# Fitting an antibody to a DUF2007 domain

How can one binder satisfy both greasy side chains, which are best kept from water, and carboxylates, which are costly to take out of it? This largely helical site on a DUF2007 domain-containing protein from Aurantimonadaceae presents the two side by side.

Target sequence: MKELMRSNDAVLISFVGALLNDADIAHFIADQHMSILDGSIGVLPRRIMVDPDEIEKARRLMRESALGHELTTESR

Starting antibody Fv: VH: QVQLVQSGAEVQKPGASVKVSCKASGYTFDSNIINWVRQATGQGLEWMGWMFPAFGIPGYAQKFQGRVTLTRNTSISTAYMELTSLRSEDTAVYYCATLFLSPNGYRWTFDYWGQGTLVTVSS VL: DIQLTQSPSSLSASVGDSVTITCRASQGIGSNLAWYQQRPGKVPEVLIYAASSLESGVPSRFSGSGSGTDFTLTISSLQPEDVATYYCQKESVRRNTFGQGTRLEIK

Predicted structure:
């Protein structure tokens, strides 16, 4: 799985999830749920992970939806 | 109780523009999609486009690309549809309608509709 | 863009009849199809979503079927209040469309 995007904005994550479902692109949301063990809320953003075979299709969908700036920057 | 209240009827000349407002209440405006649909008298429903208010992201039906602009003001829960270069064929009732993004659903229907705004284009 | 073609464009039937309206998509849309009823002077209302799921409060004489490209709405035991125009809609977040409509009259 490859990372499509990450965000702390639950509304944005939900919207992108709906776009991917509408396009029939398999994905999952890797959540950083609250850490109950130390009593703190995790600050790590949620990540949308997509099959490597569909990642370019998903990126194109995000650009067409004016969300290209939310894409994870490829560096490695 | 979800409500969509639209601005009043408009009369315009060919070549002019019109801007219709749609004020929403009774649900989370920012997190759900507003769609625009028109209907000429005695004719069918014609989808024009959608707007996601949280980020101001619009999408347009191909037929209307370049003539329609969808905007919103989230502070007053209001969506707007502006149609330019009006022609007599644009005479219709214009509706806004909600599409709720369900956390666990895959349903994309238009569940609540505004009352409609008659736009008449005549010389 | 996906085109939806409804058939027939209009029909006239008697109370108690069973009627069928079809919607054909220009390409496969899975089960992403809704049916709407628009009574004279009213706004459209959802009858069926996801091709075959009955909306809450809609009478069971309405049913939907189909997948892919070919869909049907069936009204069994037609009632006087069923006078309306019926529309199919491709359910989508960003690429919606409506069929041209089917006008139903009671004779």
């Amino acid at each position: 799985m490859k990372e499509l995007m990450r965000s702390n904005d639950a509304v944005l994550i939900s919207f992108v999830g709906a776009l991917l479902n509408d396009a029939d692109i398999a994905h999952f949301i890797a959540d950083q749920h609250m850490s109950i063990l130390d009593g703190s809320i995790g600050v790590l953003p949620r990540r949308i992970m997509v099959d490597p075979d569909e990642i370019e299709k998903a990126r194109r969908l995000m650009r067409e939806s004016a969300l290209g700036h939310e894409l994870t920057t490829e560096s490695r | 109780q979800v409500q969509l209240v639209q601005s009043g009827a408009e009369v315009q000349k060919p070549g002019a523009s019109v801007k219709v407002s749609c004020k929403a209440s009774g649900y989370t405006f920012d997190s759900n999609i507003i769609n625009w649909v028109r209907q000429a008298t005695g004719q069918g429903l014609e989808w024009m486009g959608w707007m996601f208010p949280a980020f101001g992201i619009p999408g347009y039906a191909q037929k209307f690309q370049g003539r329609v602009t969808l905007t919103r003001n989230t502070s007053i829960s209001t969506a707007y549809m502006e149609l330019t270069s009006l022609r007599s064929e644009d005479t219709a009732v214009y509706y806004c309608a909600t599409l709720f993004l369900s956390p666990n659903g895959y349903r994309w229907t238009f569940d609540y509709w505004g009352q409609g705004t008659l736009v008449t284009v005549s010389s | 863009d996906i085109q939806l073609t409804q058939s027939p464009s209009s029909l006239s039937a008697s109370v108690g009849d069973s009627v069928t309206i079809t919607c054909r998509a220009s390409q496969g849309i899975g089960s992403n199809l809704a049916w709407y009823q628009q009574r004279p002077g009213k706004v459209p209302e959802v009858l069926i979503y996801a091709a075959s799921s009955l909306e809450s409060g809609v009478p069971s004489r309405f049913s939907g079927s189909g997948s892919g490209t070919d869909f049907t709405l069936t009204i069994s035991s037609l009632q006087p209040e069923d006078v309306a125009t019926y529309y199919c809609q491709k359910e989508s977040v960003r690429r919606n469309t409506f069929g041209q409509g089917t006008r139903l009259e009671i004779k």

The structures are models, and whether a mutation strengthens, weakens or maintains binding is decided by calculation rather than measurement. H: and L: mark the binder's heavy and light chains, each numbered sequentially, and residues without a prefix belong to the target. Each design is built from, and compared with, the best so far, called the incumbent.

## Design 1: V to G at position L:93

In CDR-L3, L:V93 rests against A18, L19 and D22, with a backbone hydrogen bond to D22. What happens without its side chain?

Prediction: The modelled interaction gets much weaker, and no reliable pose emerges. Glycine probably sacrifices nonpolar packing and loosens the loop.

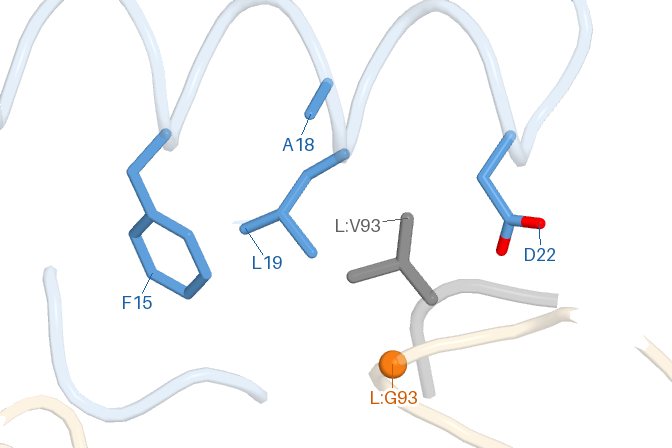
V to G at position L:93, with the old residue in gray, the new in orange, and target F15, A18, L19 and D22 in blue. Only one of the repeated predictions is pictured each time, with dashes for its possible hydrogen bonds; the text counts only contacts that most of the models share.

## Design 2: P to L at position H:103

H:P103, in CDR-H3, has no lasting contact with the target. Does leucine make a difference?

Prediction: Computed affinity is about the same, so proline stays. Leucine reaches S14, H:I33 meets F15, and H:G105 gains a backbone hydrogen bond to N21. The contacts do not explain why these additions bring no benefit.

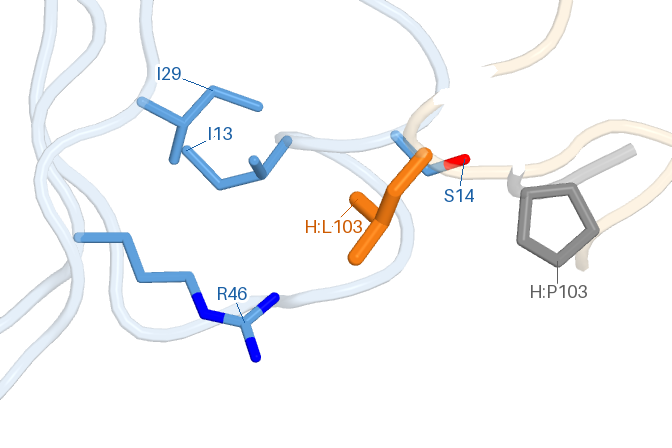
P to L at position H:103, with target I13, S14, I29 and R46.

## Design 3: G to R at position L:30

L:G30, in CDR-L1, also lacks a steady partner. What does a long, positive side chain do here?

Prediction: The mutation is favored by the calculation, and this design becomes the incumbent. L:R30 lies against D24, forms a salt bridge with it and hydrogen-bonds to the N21 backbone. The charge pairing plausibly outweighs the loss of L:R94's backbone hydrogen bond to D22.

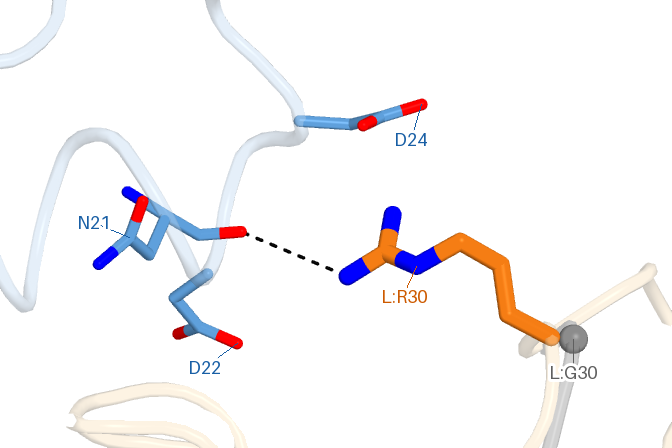
G to R at position L:30, with target N21, D22 and D24.

## Design 4: F to Y at position H:55

In the incumbent, H:F55 of CDR-H2 leans on D9 and L12. Does adding a hydroxyl matter?

Prediction: The modelled interaction gets stronger, and the mutation is carried forward. Tyrosine keeps that packing and adds a hydrogen bond to D9. A ring with a polar tip seems suited to a spot where a leucine neighbors a carboxylate.

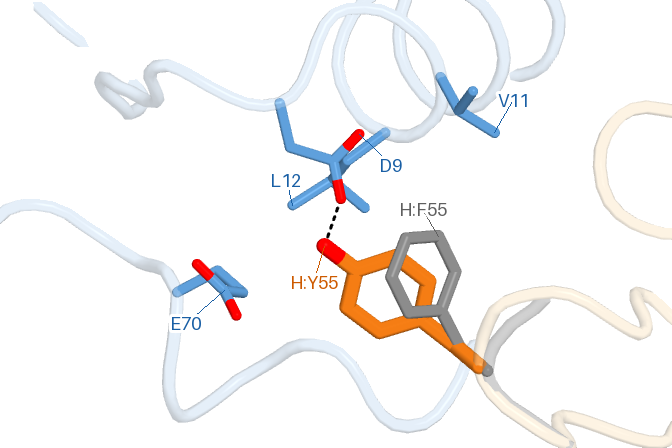
F to Y at position H:55, with target D9, V11, L12 and E70.

## Design 5: F to N at position H:52 and I to L at position H:57

Also in CDR-H2, H:F52 covers V11 and F15, while H:I57 touches A66 and L67. How do a small amide and an isomer of isoleucine compare?

Prediction: Together they are expected to destabilize the complex greatly. H:N52 retains only F15, and H:L57 only L67. H:S31 loses V11, and H:Y55 gives up packing against D9 while gaining a hydrogen bond to the L12 backbone. Reduced nonpolar coverage is a likely cause, but this design cannot apportion it.

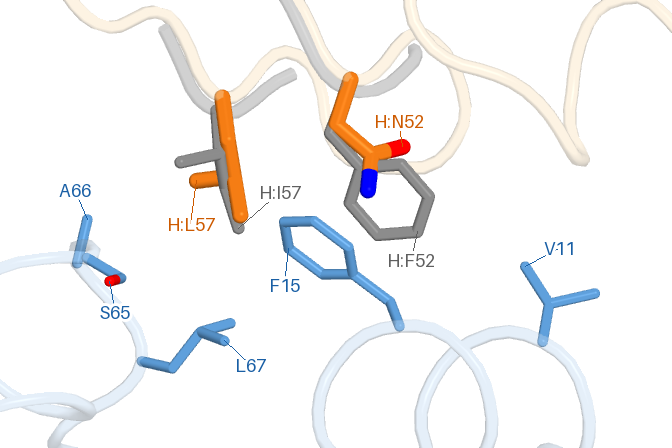
F to N at position H:52 and I to L at position H:57, with target V11, F15, A66 and L67.

## Design 6: Y to F at position H:106 and R to S at position L:94

H:Y106, in CDR-H3, touches and hydrogen-bonds to N21. L:R94, in CDR-L3, lies along L61 and forms a salt bridge with E64. What follows from trimming both?

Prediction: Computed affinity decreases sharply. H:F106 still touches N21 but cannot hydrogen-bond to it, and L:S94 only grazes L19 and D22. L:R95 takes over the salt bridge to E64, apparently without making up the difference. Either mutation could be responsible.

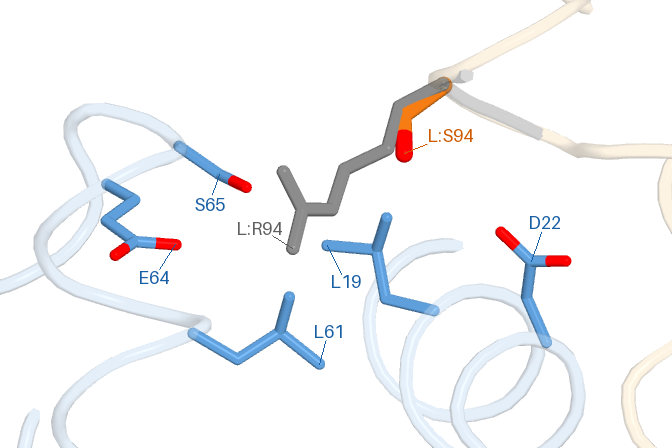
R to S at position L:94, with target L19, D22, L61 and E64.

## Design 7: R to E at position L:30

L:R30 sits against D24 in a salt bridge. How much does the sign of its charge matter?

Prediction: The reversal is strongly disfavored by the calculation. L:E30 puts a negative charge near D24, probably turning attraction into repulsion, even though L:R94 regains its backbone hydrogen bond to D22.

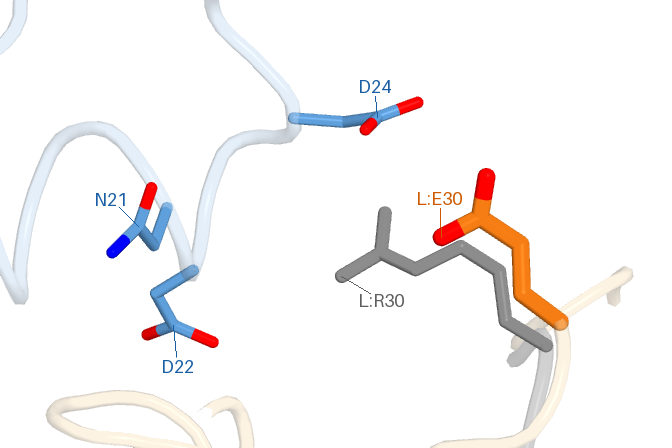
R to E at position L:30, with target N21, D22 and D24.

## Design 8: I to Y at position H:57 and L to F at position H:101

H:I57 contacts A66 and L67, and H:L101 of CDR-H3 contacts F15. What if both become aromatic?

Prediction: The modelled interaction gets far weaker. The binder cannot be placed with confidence, so contacts offer no explanation. Crowding by either ring is one possibility.

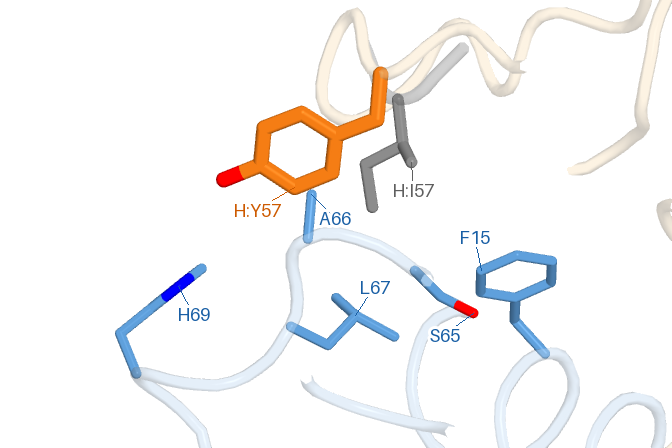
I to Y at position H:57, with target F15, A66, L67 and H69.

## Design 9: Y to S at position H:55 and I to N at position H:57

H:Y55 rests on D9 and L12 and hydrogen-bonds to D9, while H:I57 meets A66 and L67. Can small polar residues do these jobs?

Prediction: There is a large decrease in predicted affinity. H:S55 has no persistent contact. H:N57 touches A66 and hydrogen-bonds to its backbone but leaves L67. The new bond presumably cannot repay what the pair gives up.

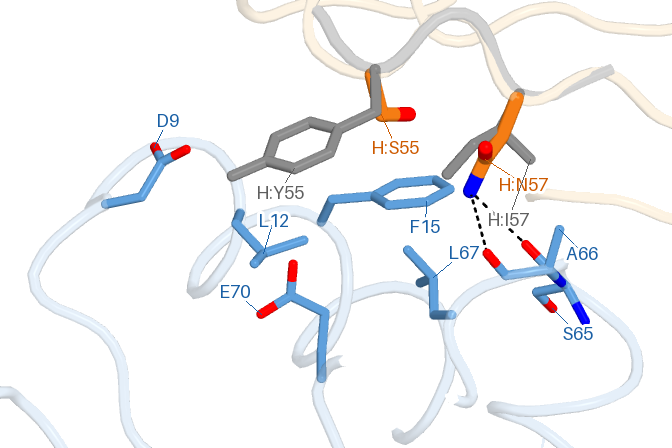
Y to S at position H:55 and I to N at position H:57, with target D9, L12, A66 and L67.

## Design 10: S to K at position L:92

L:S92, in CDR-L3, hydrogen-bonds to D22. Would that carboxylate prefer a lysine?

Prediction: Lysine is heavily disfavored by the calculation, which finds no dependable pose. It may be too long for the space serine occupies, and opposite charges help only where the geometry lets them pair.

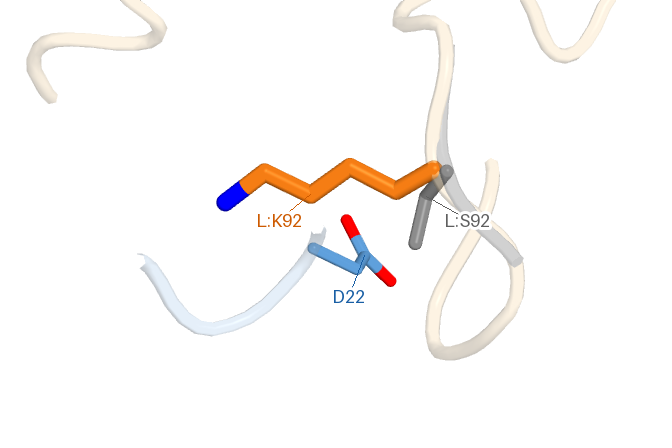
S to K at position L:92, overlaid on the incumbent's pose, with target D22.

## Design 11: I to V at position H:57

H:I57 spans A66 and L67. Does the removal of one carbon register?

Prediction: Computed affinity decreases, and isoleucine stays. Valine holds A66 but no longer touches L67, which suggests that reach matters at this nonpolar spot.

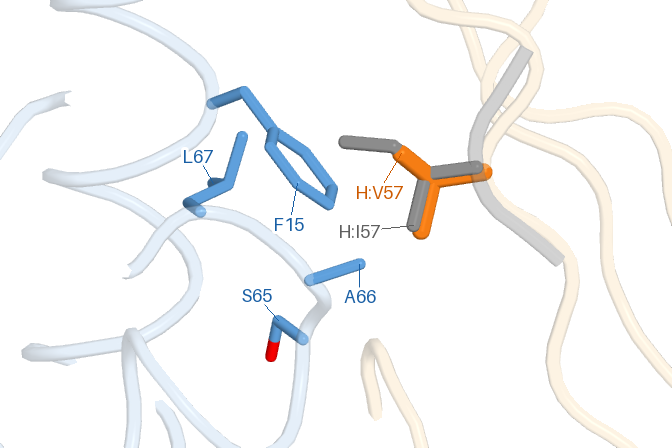
I to V at position H:57, with target F15, S65, A66 and L67.

## Design 12: W to F at position H:108 and N to R at position L:32

H:W108, in CDR-H3, lies over N21 and D22, whereas L:N32, in CDR-L1, has no regular partner. What comes of a smaller ring and another positive charge?

Prediction: The pair is expected to stabilize the complex, and both mutations enter the incumbent. H:F108 touches only D22. L:R32 forms a salt bridge with D24 and hydrogen-bonds to the backbones of N21 and D22. Backbone hydrogen bonds also appear between H:G105 and N21 and between L:R94 and D22. This richer polar network may explain the gain, though neither mutation is tested alone.

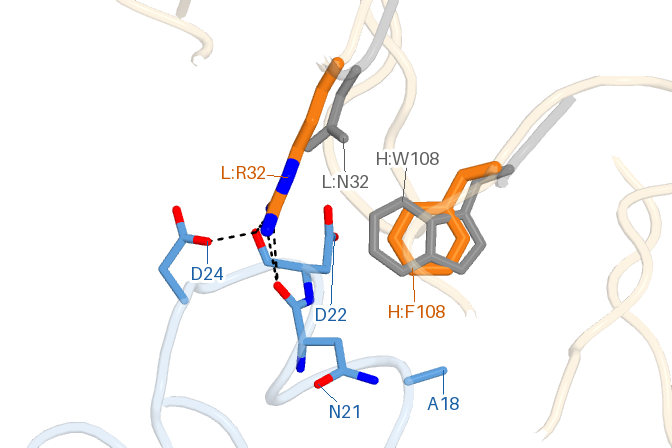
W to F at position H:108 and N to R at position L:32, with target A18, N21, D22 and D24.

## Design 13: S to N at position H:31

H:S31, in CDR-H1, touches V11. How does a somewhat larger polar residue fare?

Prediction: The modelled interaction is essentially unchanged, so serine remains. Asparagine also touches V11 and seems to offer that nonpolar neighbor nothing new. L:R32 loses its hydrogen bond to the D22 backbone at no evident cost.

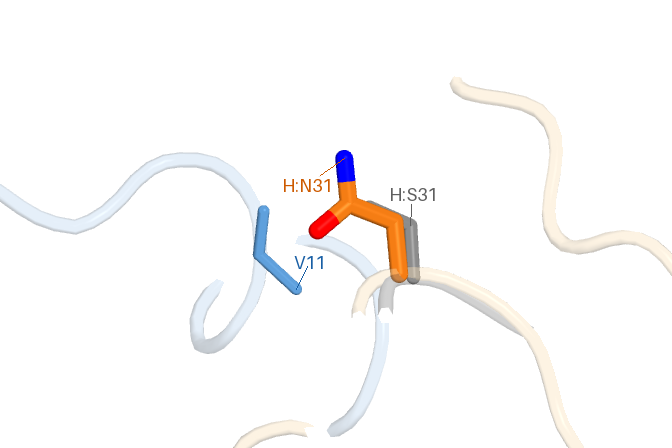
S to N at position H:31, with target V11.

## Design 14: F to N at position H:52

H:F52 still covers V11 and F15. What does asparagine do with H:I57 left in place?

Prediction: On its own, it is expected to destabilize the complex severely. H:N52 keeps F15, but both it and H:S31 lose V11, although H:Y55 picks up V11 and a hydrogen bond to the L12 backbone. The ring appears important for covering this patch, and its loss could suffice to explain design 5.

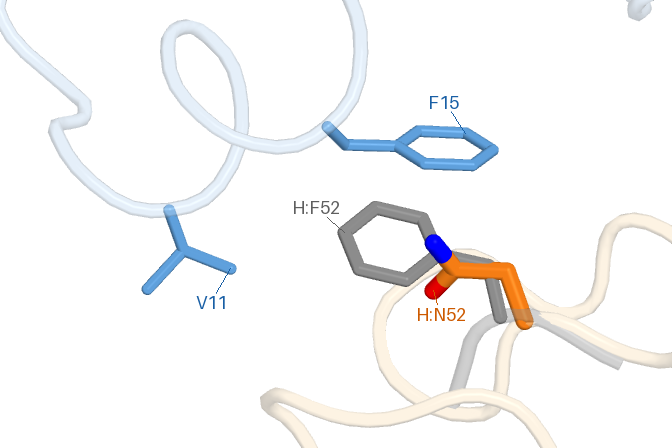
F to N at position H:52, with target V11 and F15.

## Design 15: S to N at position H:31 and S to Y at position H:102

H:S31 meets V11, while H:S102 of CDR-H3 makes no sustained contact. What if both grow?

Prediction: Computed affinity holds roughly level, and neither mutation is kept. H:N31 touches V11 and H:Y102 finds no steady partner, so the target probably sees much the same surface.

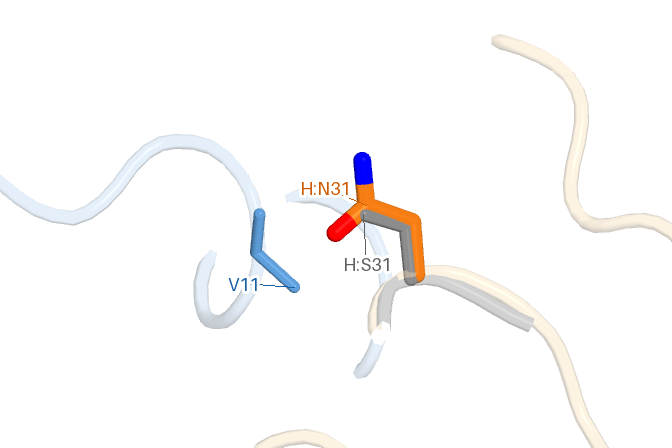
S to N at position H:31, beside target V11.

## Design 16: F to Y at position H:52 and L to Y at position H:101

H:F52 and H:L101 both press against F15, and H:F52 also against V11. How does this patch receive two tyrosines?

Prediction: The modelled interaction gets weaker. Yet H:Y52 keeps its packing and hydrogen-bonds to the V11 backbone, while H:Y101 spreads over S14, F15 and A18. These contacts do not account for the decline, although burying hydroxyls might carry a cost.

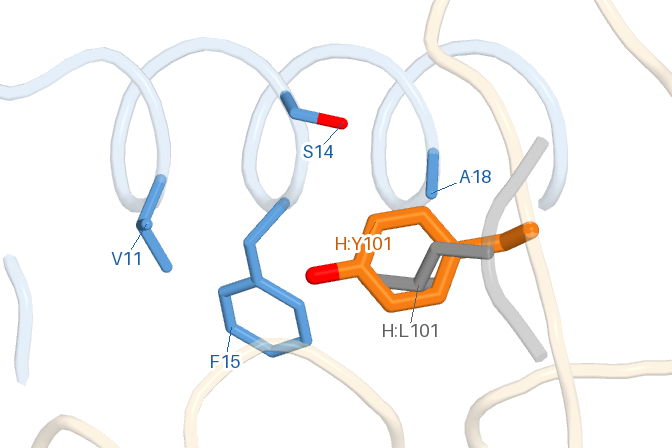
L to Y at position H:101, with target V11, S14, F15 and A18.

## Design 17: S to Y at position H:102

H:S102 has no consistent partner on the target. What does tyrosine do by itself?

Prediction: The calculation shows no real preference, and the incumbent stands. Tyrosine makes no steady contact either, suggesting that this side chain lies outside the working interface.

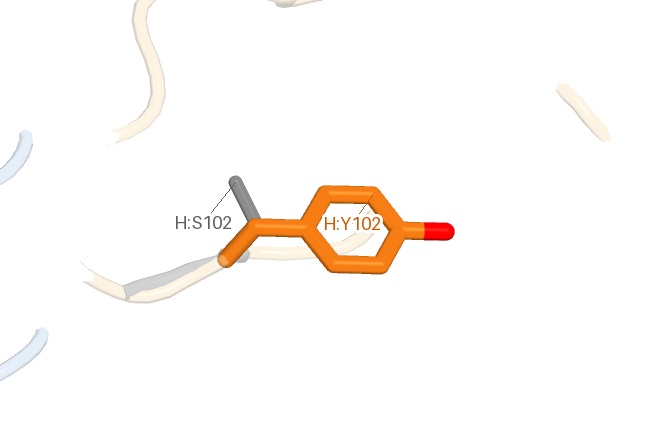
S to Y at position H:102, with no target residue near enough to draw.

## Design 18: L to F at position H:101 and V to H at position L:93

H:L101 touches F15, while L:V93 sits against L19 and D22 and makes a backbone hydrogen bond to D22. Can rings replace these branched side chains?

Prediction: Computed affinity decreases steeply, and no trustworthy pose is found. H:F101 also appears in design 8, and position L:93 is sensitive in design 1, so either mutation might disturb the fit.

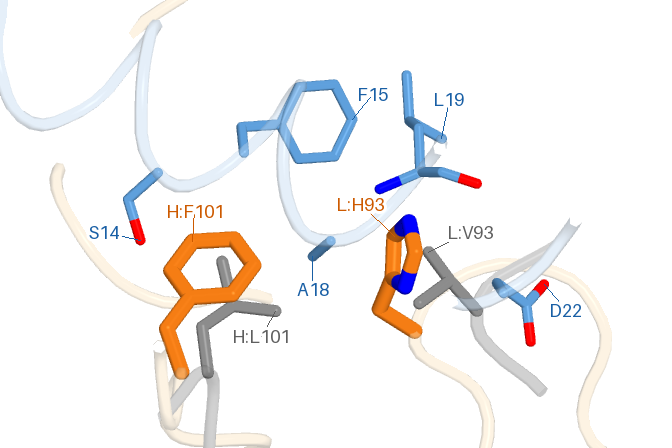
L to F at position H:101 and V to H at position L:93, with target F15, A18, L19 and D22.

## The resulting Fv

Design 12 is the best overall, with a large increase in predicted affinity over the start and an interface modelled with moderate confidence. It carries G to R at position L:30, N to R at position L:32, F to Y at position H:55 and W to F at position H:108.

Final sequence: VH: QVQLVQSGAEVQKPGASVKVSCKASGYTFDSNIINWVRQATGQGLEWMGWMFPAYGIPGYAQKFQGRVTLTRNTSISTAYMELTSLRSEDTAVYYCATLFLSPNGYRFTFDYWGQGTLVTVSS VL: DIQLTQSPSSLSASVGDSVTITCRASQGIRSRLAWYQQRPGKVPEVLIYAASSLESGVPSRFSGSGSGTDFTLTISSLQPEDVATYYCQKESVRRNTFGQGTRLEIK

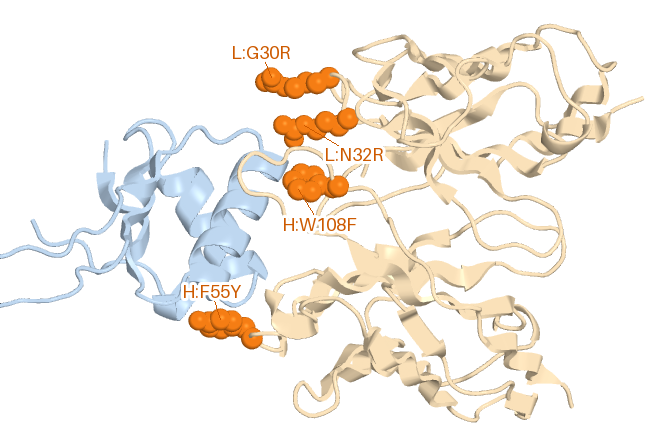
The whole final complex, with the target in pale blue, the binder in pale orange and the side chains that differ from the start as orange spheres.

## What does this target want from a binder?

Over V11, L12, F15 and L67, the predictions favor fitted hydrophobic cover: phenylalanine at H:52, the reach of isoleucine at H:57, and a tyrosine at H:55 that also bonds to D9. H:I33, H:W50 and H:L101 complete the packing around F15, though none is varied alone.

Around N21, D22 and D24, they favor well-placed positive charge and hydrogen bonds: arginine at L:30, arginine at L:32 together with phenylalanine at H:108, a small serine at L:92, and valine against L19 at L:93. H:Y106 at N21 and L:R94 at E64 are supported as a pair.

The predictions argue against a negative charge beside D24, lysine at L:92, and small replacements for the packing residues. New rings at H:57, H:101 or L:93 are also disfavored, though only tried in combinations. The mutations at H:31, H:102 and H:103 make little predicted difference, even when they add contacts.